# Mutations at the interface of a nanobody and a Nitrososphaerota N-acetyltransferase

The target was an N-acetyltransferase from Nitrososphaerota, possibly a single domain of the full protein, and the binder was a nanobody (VHH) of 114 residues.

Target sequence: MKNDEIFVKLRSVKKSDCIFLYDLLKERDPRANISHKKMPSFAQHVKFVMSKPYSKWYIIETFKNAVGSIYLTKDNEIGIFIKKDLHGKGIASLAINLLMKKHPRFRYLANVNPKNKKSIQFFKNQKFHLIQHTYELEK

Starting nanobody: QVQLQESGGGLVQAGGSLRLSCAASGSIASNDIVGWYRQAPGKQREFVAISLLTIKDYAGSVKGRFTISRDNAKNTVYLQMNSLEPEDTAVYYCNVLTDDADYWGQGTQVTVSA

Here is the predicted structure of the unmutated complex.
Amino acid sequence: MKNDEIFVKLRSVKKSDCIFLYDLLKERDPRANISHKKMPSFAQHVKFVMSKPYSKWYIIETFKNAVGSIYLTKDNEIGIFIKKDLHGKGIASLAINLLMKKHPRFRYLANVNPKNKKSIQFFKNQKFHLIQHTYELEK
Amino acid sequence: QVQLQESGGGLVQAGGSLRLSCAASGSIASNDIVGWYRQAPGKQREFVAISLLTIKDYAGSVKGRFTISRDNAKNTVYLQMNSLEPEDTAVYYCNVLTDDADYWGQGTQVTVSA
């Protein structure tokens, strides 16, 4: 009789997830963004979700509750976001391992803002290596 | 298979009000996305208002003047338009986005005279 095991599922994003994904985006530290983007309007967000922008896009669930989002782009780039109050519980680790099991690739990439120290450490713990720096010039 | 029919358009003087209605032939689920768009002569269709559950969003040009709402028991979506300006003259289209499909009405003309 064990009750301390975290069980994680991945299910495909649907239109009905637009609010959850928007709320998740609102929680995100601006330093987590790779592009210099402002918070989109809800209408812009809905248009983005419905465009099916990623090769694979999943809601991360525990016990039927949505707790985060994970995606894989056409270029094998992984993005992952967990609800703030659920950080530090190993959910992101479980989710990325499930994603890689479902979608084996020769390599995976992650684009991480250099100010996002938590994500940097997470991907290092997942054995990712730094391969490039991207520098921006805004005029 | 949802069919949408807008009504409530017409001619109104600047500063006036209109309420548009959009009747759906089938059930609108509470988590369906509803919206209003408009198209002025010679322009592309532009966003006006959108709603999902408790979230509502508006184009900047209509914020504070227009209010989207819905009555799920009547399968009807509304657009309350106040303080109308000649620049609001357009055909207004109702939109319902379900998990399966994107539905559009045929539009209702709104004309705001100076």
């Amino acid at each position: 009789m064990k009750n301390d095991e975290i069980f994680v599922k991945l299910r495909s994003v649907k239109k009905s997830d637009c609010i959850f994904l928007y709320d998740l985006l609102k929680e995100r530290d601006p330093r987590a963004n790779i592009s210099h983007k402002k918070m989109p309007s809800f209408a812009q967000h809905v248009k983005f979700v419905m465009s099916k922008p990623y090769s694979k896009w999943y809601i991360i669930e525990t016990f039927k509750n949505a707790v985060g989002s994970i995606y894989l782009t056409k270029d094998n780039e992984i993005g992952i976001f967990i609800k703030k109050d659920l950080h530090g519980k190993g959910i992101a680790s479980l989710a990325i391992n499930l994603l890689m099991k479902k979608h084996p690739r020769f390599r995976y990439l992650a684009n991480v803002n250099p100010k996002n120290k938590k994500s940097i450490q997470f991907f290092k713990n997942q054995k990712f290596h730094l391969i490039q720096h991207t520098y921006e010039l805004e005029k | 298979q949802v069919q949408l029919q807008e009504s409530g358009g017409g001619l109104v003087q600047a500063g006036g009000s209109l309420r548009l209605s959009c009747a759906a032939s089938g059930s609108i689920a509470s988590n369906d996305i509803v919206g209003w768009y408009r198209q002025a002569p010679g322009k592309q269709r532009e966003f006006v208002a959108i709603s999902l559950l408790t979230i509502k969003d508006y184009a900047g040009s209509v914020k504070g003047r227009f209010t989207i709402s819905r009555d799920n028991a009547k399968n009807t979506v509304y657009l309350q338009m106040n303080s109308l300006e000649p620049e609001d003259t357009a055909v207004y289209y109702c939109n319902v986005l379900t998990d399966d499909a994107d539905y559009w009405g045929q539009g209702t003309q709104v004309t705001v005279s100076a």

The modelled site was mostly helical. Target residues I19, F42, A43, V46 and M50 formed a hydrophobic patch, bordered by the charged K15 and by S41 in a loop. Residues are numbered sequentially along each chain, not by an antibody scheme.

All structures and changes in binding came from a structure prediction model's assessment of each interface, and none was measured. Each candidate was made from, and compared with, the best design up to that point, called the template. Mutations always refer to the nanobody.

## CDR2 and CDR3 on the hydrophobic patch

L53G removed a CDR2 side chain that lay against target I19. Predicted affinity was about level with the template, which was retained. The glycine made no stable contact. Elsewhere, binder I33 reached target C18 and binder D99 hydrogen-bonded to target S16, while binder D32 and D99 each lost a contact with target K15. These shifts may have offset one another, or the leucine may have contributed little.

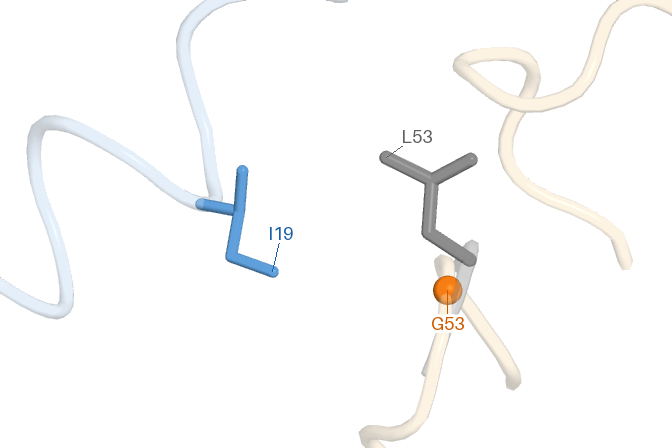
The L53G mutation beside target I19, with the old side chain in gray, the new one in orange and target residues in blue. In every panel, a dashed line is a polar contact in that particular model; the discussion ignores those that don't recur across predictions.

L52R put a long, charged residue in place of a leucine touching target I19 and F42. According to the model, it likely had little effect on binding, and it was not adopted. The nanobody took a different pose, with R52 against target N97 and M100. The tie therefore did not show that the original hydrophobic patch could accommodate arginine.

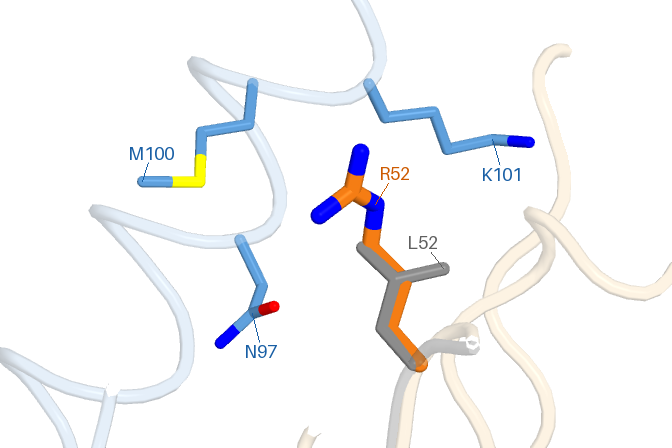
L52R with target N97, M100 and K101, the old binder laid onto the new pose.

L97M altered a CDR3 residue that rested on target M50. This variant was predicted to be a better binder than the template and replaced it. M97 touched target V46 as well as M50, suggesting that the longer, unbranched side chain fitted this nonpolar surface more closely.

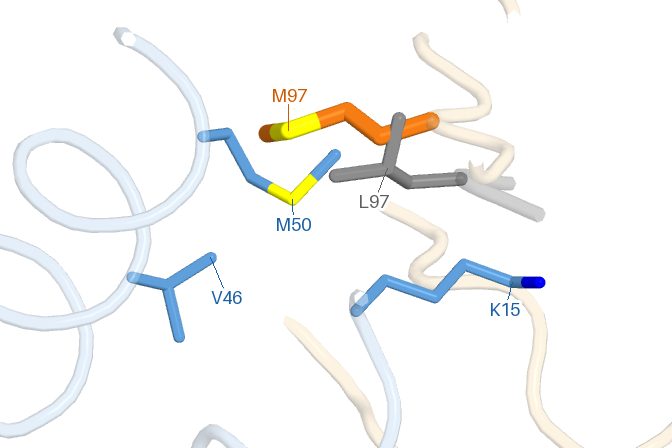
L97M with target K15, V46 and M50.

I55V shortened a CDR2 side chain in contact with target I19 and F42. The result was a gain in predicted affinity, and the mutation was carried forward. Valine kept both contacts, and binder I33 gained one with target K15. Losing a methyl group may have let the nanobody settle more snugly while preserving a branched, hydrophobic residue here.

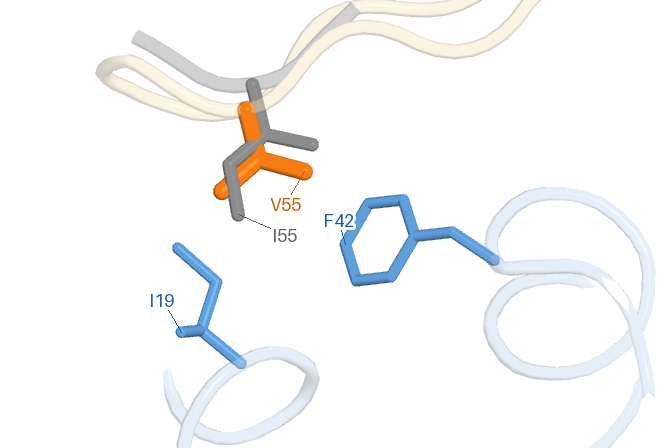
I55V with target I19 and F42.

## CDR1 and CDR3 around target K15

I33T introduced a hydroxyl group at a CDR1 position that bridged target K15, V46 and M50. The model indicated that this likely diminished binding greatly, and the candidate was discarded. The complex could not be modelled reliably, so no new contacts could be assigned. Threonine was plausibly too small and polar to span the two hydrophobic residues and the aliphatic stem of the lysine.

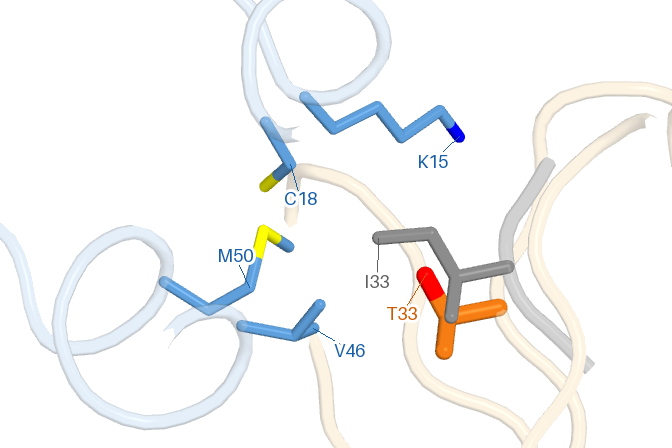
I33T with target K15, C18, V46 and M50.

D99G removed a CDR3 aspartate that lay against target K15, formed a salt bridge with it and hydrogen-bonded to its backbone. The variant was predicted to bind the target far less well than the template and was set aside. Glycine only grazed K15. Loss of the charge pair was the likely cause, although added loop flexibility may have contributed.

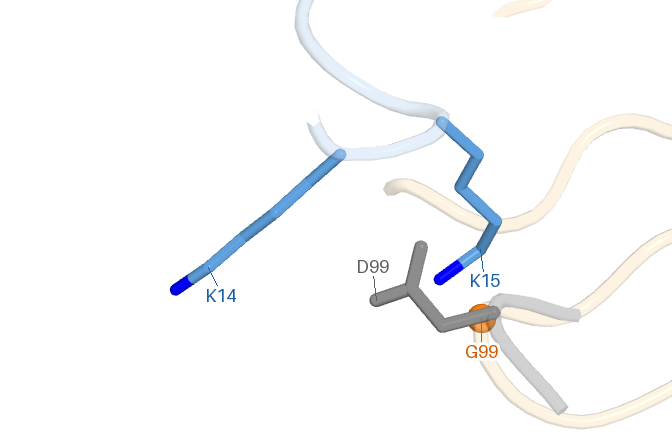
D99G with target K14 and K15.

D32I replaced a CDR1 aspartate that also touched target K15 and formed a salt bridge with it. Predicted affinity fell, and the template stood. Isoleucine found no lasting contact, binder D99 lost its salt bridge and packing with K15, and binder I33 lost target M50. The lysine instead paired with binder D102 and hydrogen-bonded to the backbone of binder T98, a rearrangement that apparently did not make up the loss.

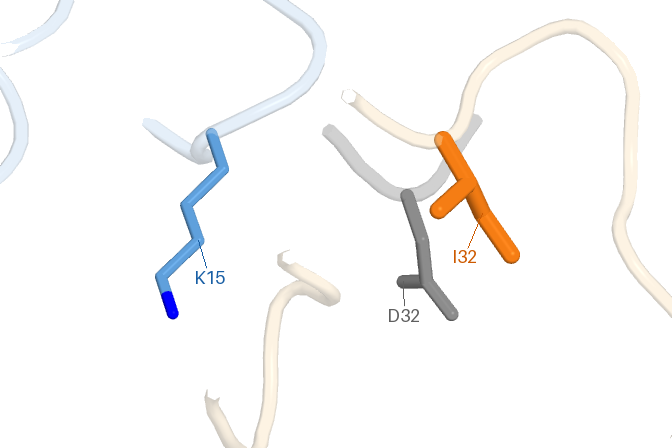
D32I with target K15.

## Peripheral positions in CDR3 and CDR2

D102E lengthened an acidic CDR3 residue that had no persistent target contact in the template. By the model's account it likely enhanced binding, and this candidate became the template. E102 also stayed clear of the target. Binder N31 exchanged its contact with target S16 for a hydrogen bond to K15, and binder D99 reached target K14. The benefit seemed indirect, perhaps arising from loop conformation or from better placement of negative charge near the lysines.

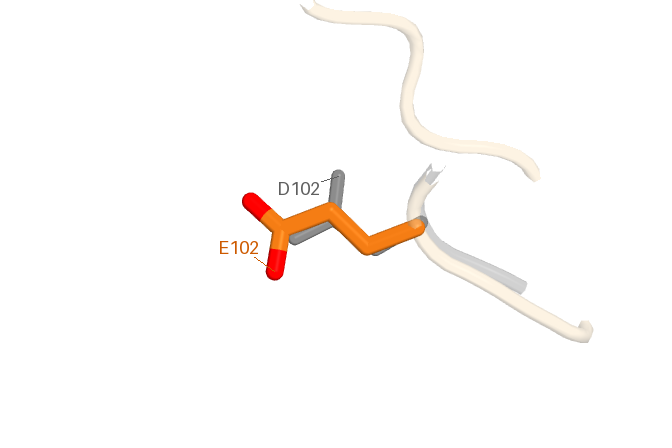
D102E, with no target residue close enough to be drawn.

T54S trimmed a CDR2 residue that did not consistently touch the target. The variant was predicted to be about as good a binder as the template and was not carried forward. Serine made no contact either, as might be expected for a conservative change outside the interface.

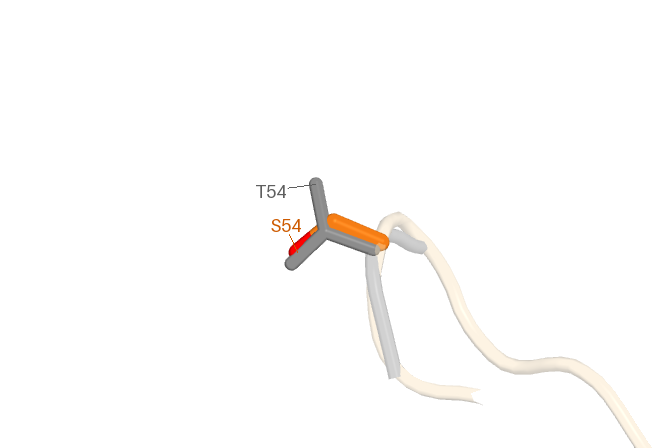
T54S, with no target residue close enough to be drawn.

## CDR1 position 32

D32I was tested again, now on the template carrying E102, where D32 still lay against target K15 and formed a salt bridge with it. The loss in predicted affinity was large, and the mutation was rejected. I32 made no stable contact, binder N31 and D99 each lost an interaction with K15, and binder I33 lost target M50. No substitute salt bridge appeared this time, which may explain the heavier penalty.

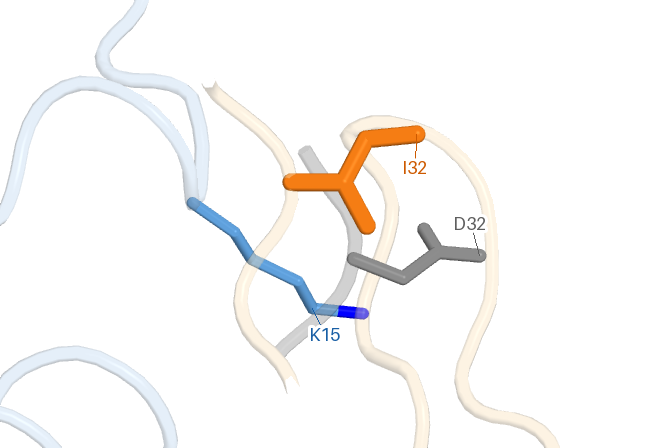
D32I in the E102 template, with target K15.

D32G removed the same salt-bridging side chain without adding hydrophobic bulk. The model suggested that it likely weakened binding severely, and the template was kept. Glycine did not engage the target, and binder L52 lost its contact with target S16. Because both a bulky and a minimal replacement were unfavorable, the missing carboxylate was a more likely explanation than crowding.

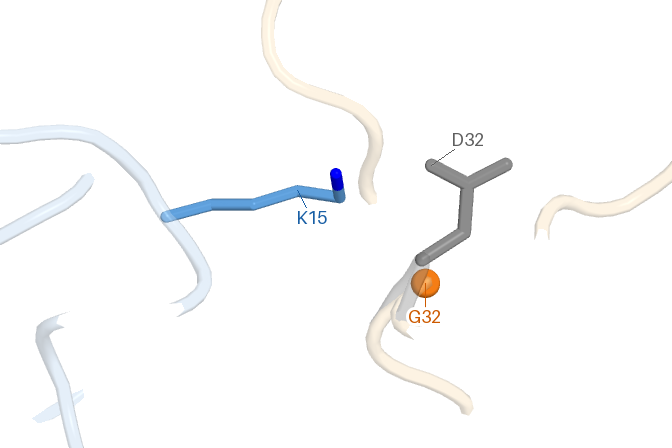
D32G with target K15.

## Packing against target I19, F42 and M50

L53K placed a positive charge at the CDR2 position that touched target I19. The candidate was predicted to be a worse binder than the template and was dropped. Lysine still lay against I19, but binder N31 gave up its hydrogen bond to target K15 and touched S16 instead. Since glycine had been tolerated here in an earlier template, the cost probably came from adding a charge beside a nonpolar residue, on a face already bearing lysines, more than from losing leucine.

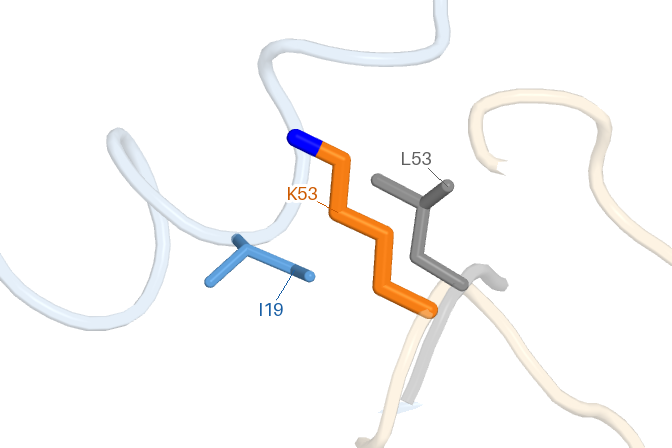
L53K with target I19.

M97L restored the original leucine where methionine contacted target M50. Predicted affinity declined, so methionine was retained. Leucine only brushed target K15, V46 and M50, and binder D99 lost its contact with K14. The reversal agreed with the earlier result and supported the inference that methionine's reach suited this position.

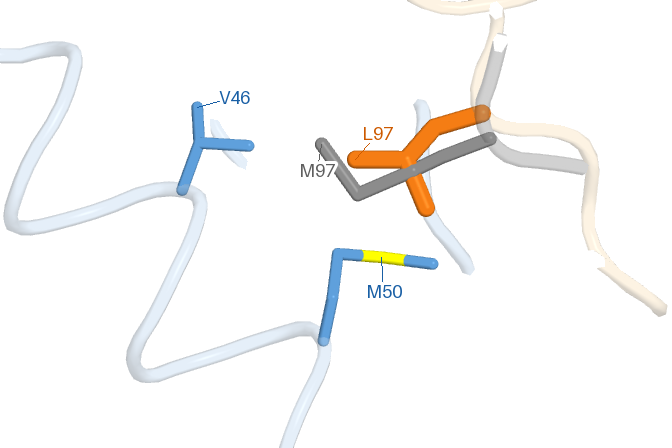
M97L with target V46 and M50.

D57R reversed the charge of a CDR2 aspartate that lay against target F42 and hydrogen-bonded to the backbone of F42 and A43. In the model, it likely reduced binding sharply, and it was not adopted. No dependable pose was obtained. The two target residues sit at the start of a helix, where exposed backbone NH groups generally favor a carboxylate. Arginine probably could neither accept those hydrogen bonds nor fit the space.

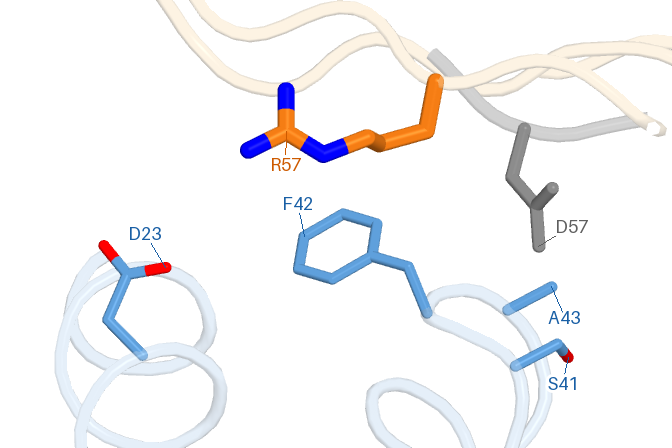
D57R with target D23, S41, F42 and A43.

L52I moved the branch point of a CDR2 side chain that touched target S16, I19 and F42. This variant was predicted to be a much poorer binder than the template and was discarded. Isoleucine kept I19 and F42 but not S16, while binder I33 lost target K15 and binder D99 lost K14. Branching next to the backbone may have shifted the nanobody, suggesting that in this pose shape mattered as well as hydrophobicity.

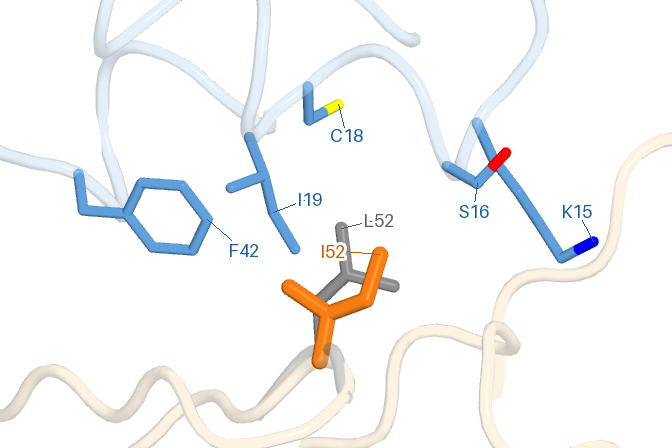
L52I with target K15, S16, C18, I19 and F42.

## Polar positions in CDR3 and CDR2

E102A removed the charge from a CDR3 residue with no lasting target contact. A large drop in predicted affinity followed, and glutamate was kept. Alanine likewise made no contact, and the only other change was that binder N31 touched target S16. The contacts did not explain the result. Longer-range attraction to the target's lysines, or support of CDR3, would be consistent with the order of glutamate, then aspartate, then alanine.

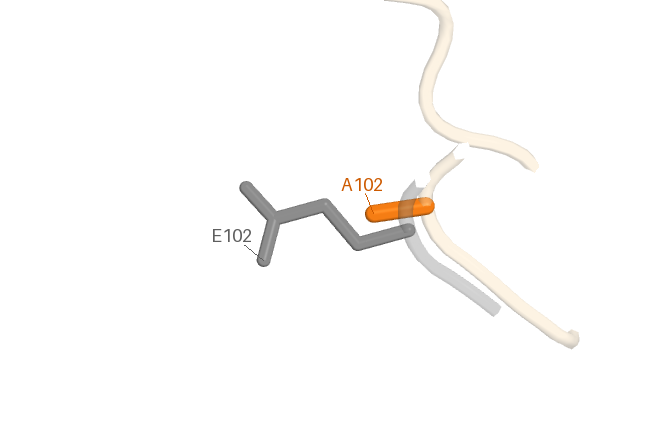
E102A, with no target residue close enough to be drawn.

D57S substituted a small, neutral residue for the aspartate that touched target F42 and hydrogen-bonded to the F42 and A43 backbone. The model indicated that it likely diminished binding, and the template was unchanged. Serine still touched F42 but made neither hydrogen bond. It appeared to fit where arginine had not, yet to lack the reach and charge needed to cap the helix.

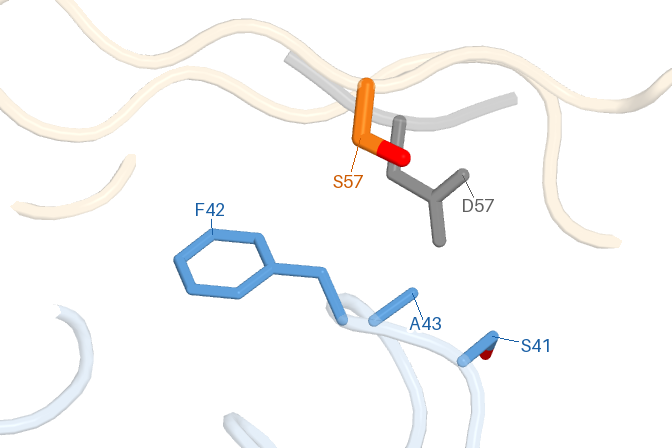
D57S with target S41, F42 and A43.

T98D added an acid at a CDR3 position in marginal contact with target K15 and M50. The variant was predicted to bind about as well as the template and was not taken up. D98 remained at the fringe of both residues and formed no salt bridge, suggesting that extra negative charge near K15 was not enough without suitable placement.

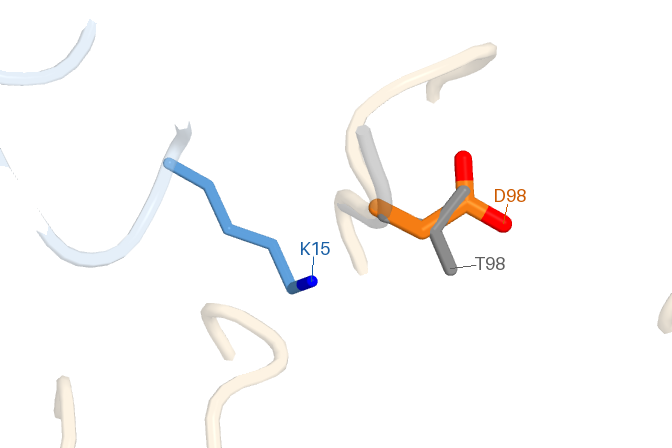
T98D with target K15.

## The resulting interface

The best design overall was I55V/L97M/D102E. It was predicted to bind far better than the starting nanobody, although its interface was modelled with only moderate confidence.

Final nanobody: QVQLQESGGGLVQAGGSLRLSCAASGSIASNDIVGWYRQAPGKQREFVAISLLTVKDYAGSVKGRFTISRDNAKNTVYLQMNSLEPEDTAVYYCNVMTDDAEYWGQGTQVTVSA

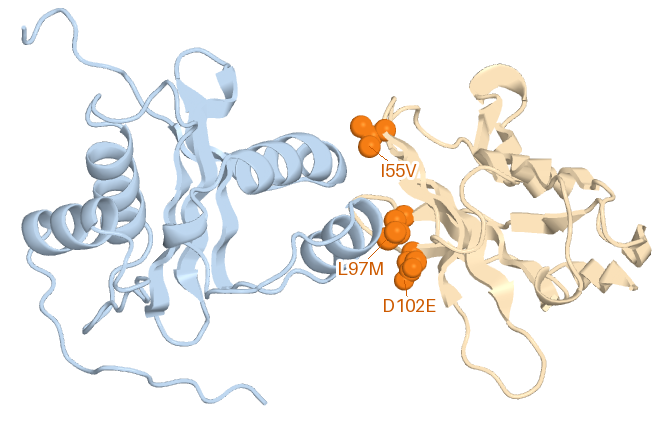
The whole final complex, with the target in pale blue, the binder in pale orange and the side chains that differ from the start as orange spheres.

The predictions favored a closely fitted hydrophobic center between two acidic anchors. At one edge, binder D32 and D99 formed salt bridges with target K15, assisted by a hydrogen bond from binder N31. At the other, binder D57 hydrogen-bonded to the backbone of target F42 and A43. Between them, the preferred binder residues were I33 and M97 toward target V46 and M50, and L52 and the compact V55 against target I19 and F42. Binder F47 and I50 also covered target A43 but were not varied.

Glutamate was favored at binder position 102 despite making no direct contact, whereas the substitutions G53, S54 and D98 made little predicted difference. The predictions argued against removing the acids at binder positions 32, 57, 99 or 102, introducing positive charge at 53 or 57, making 33 smaller and polar, or exchanging leucine for isoleucine at 52.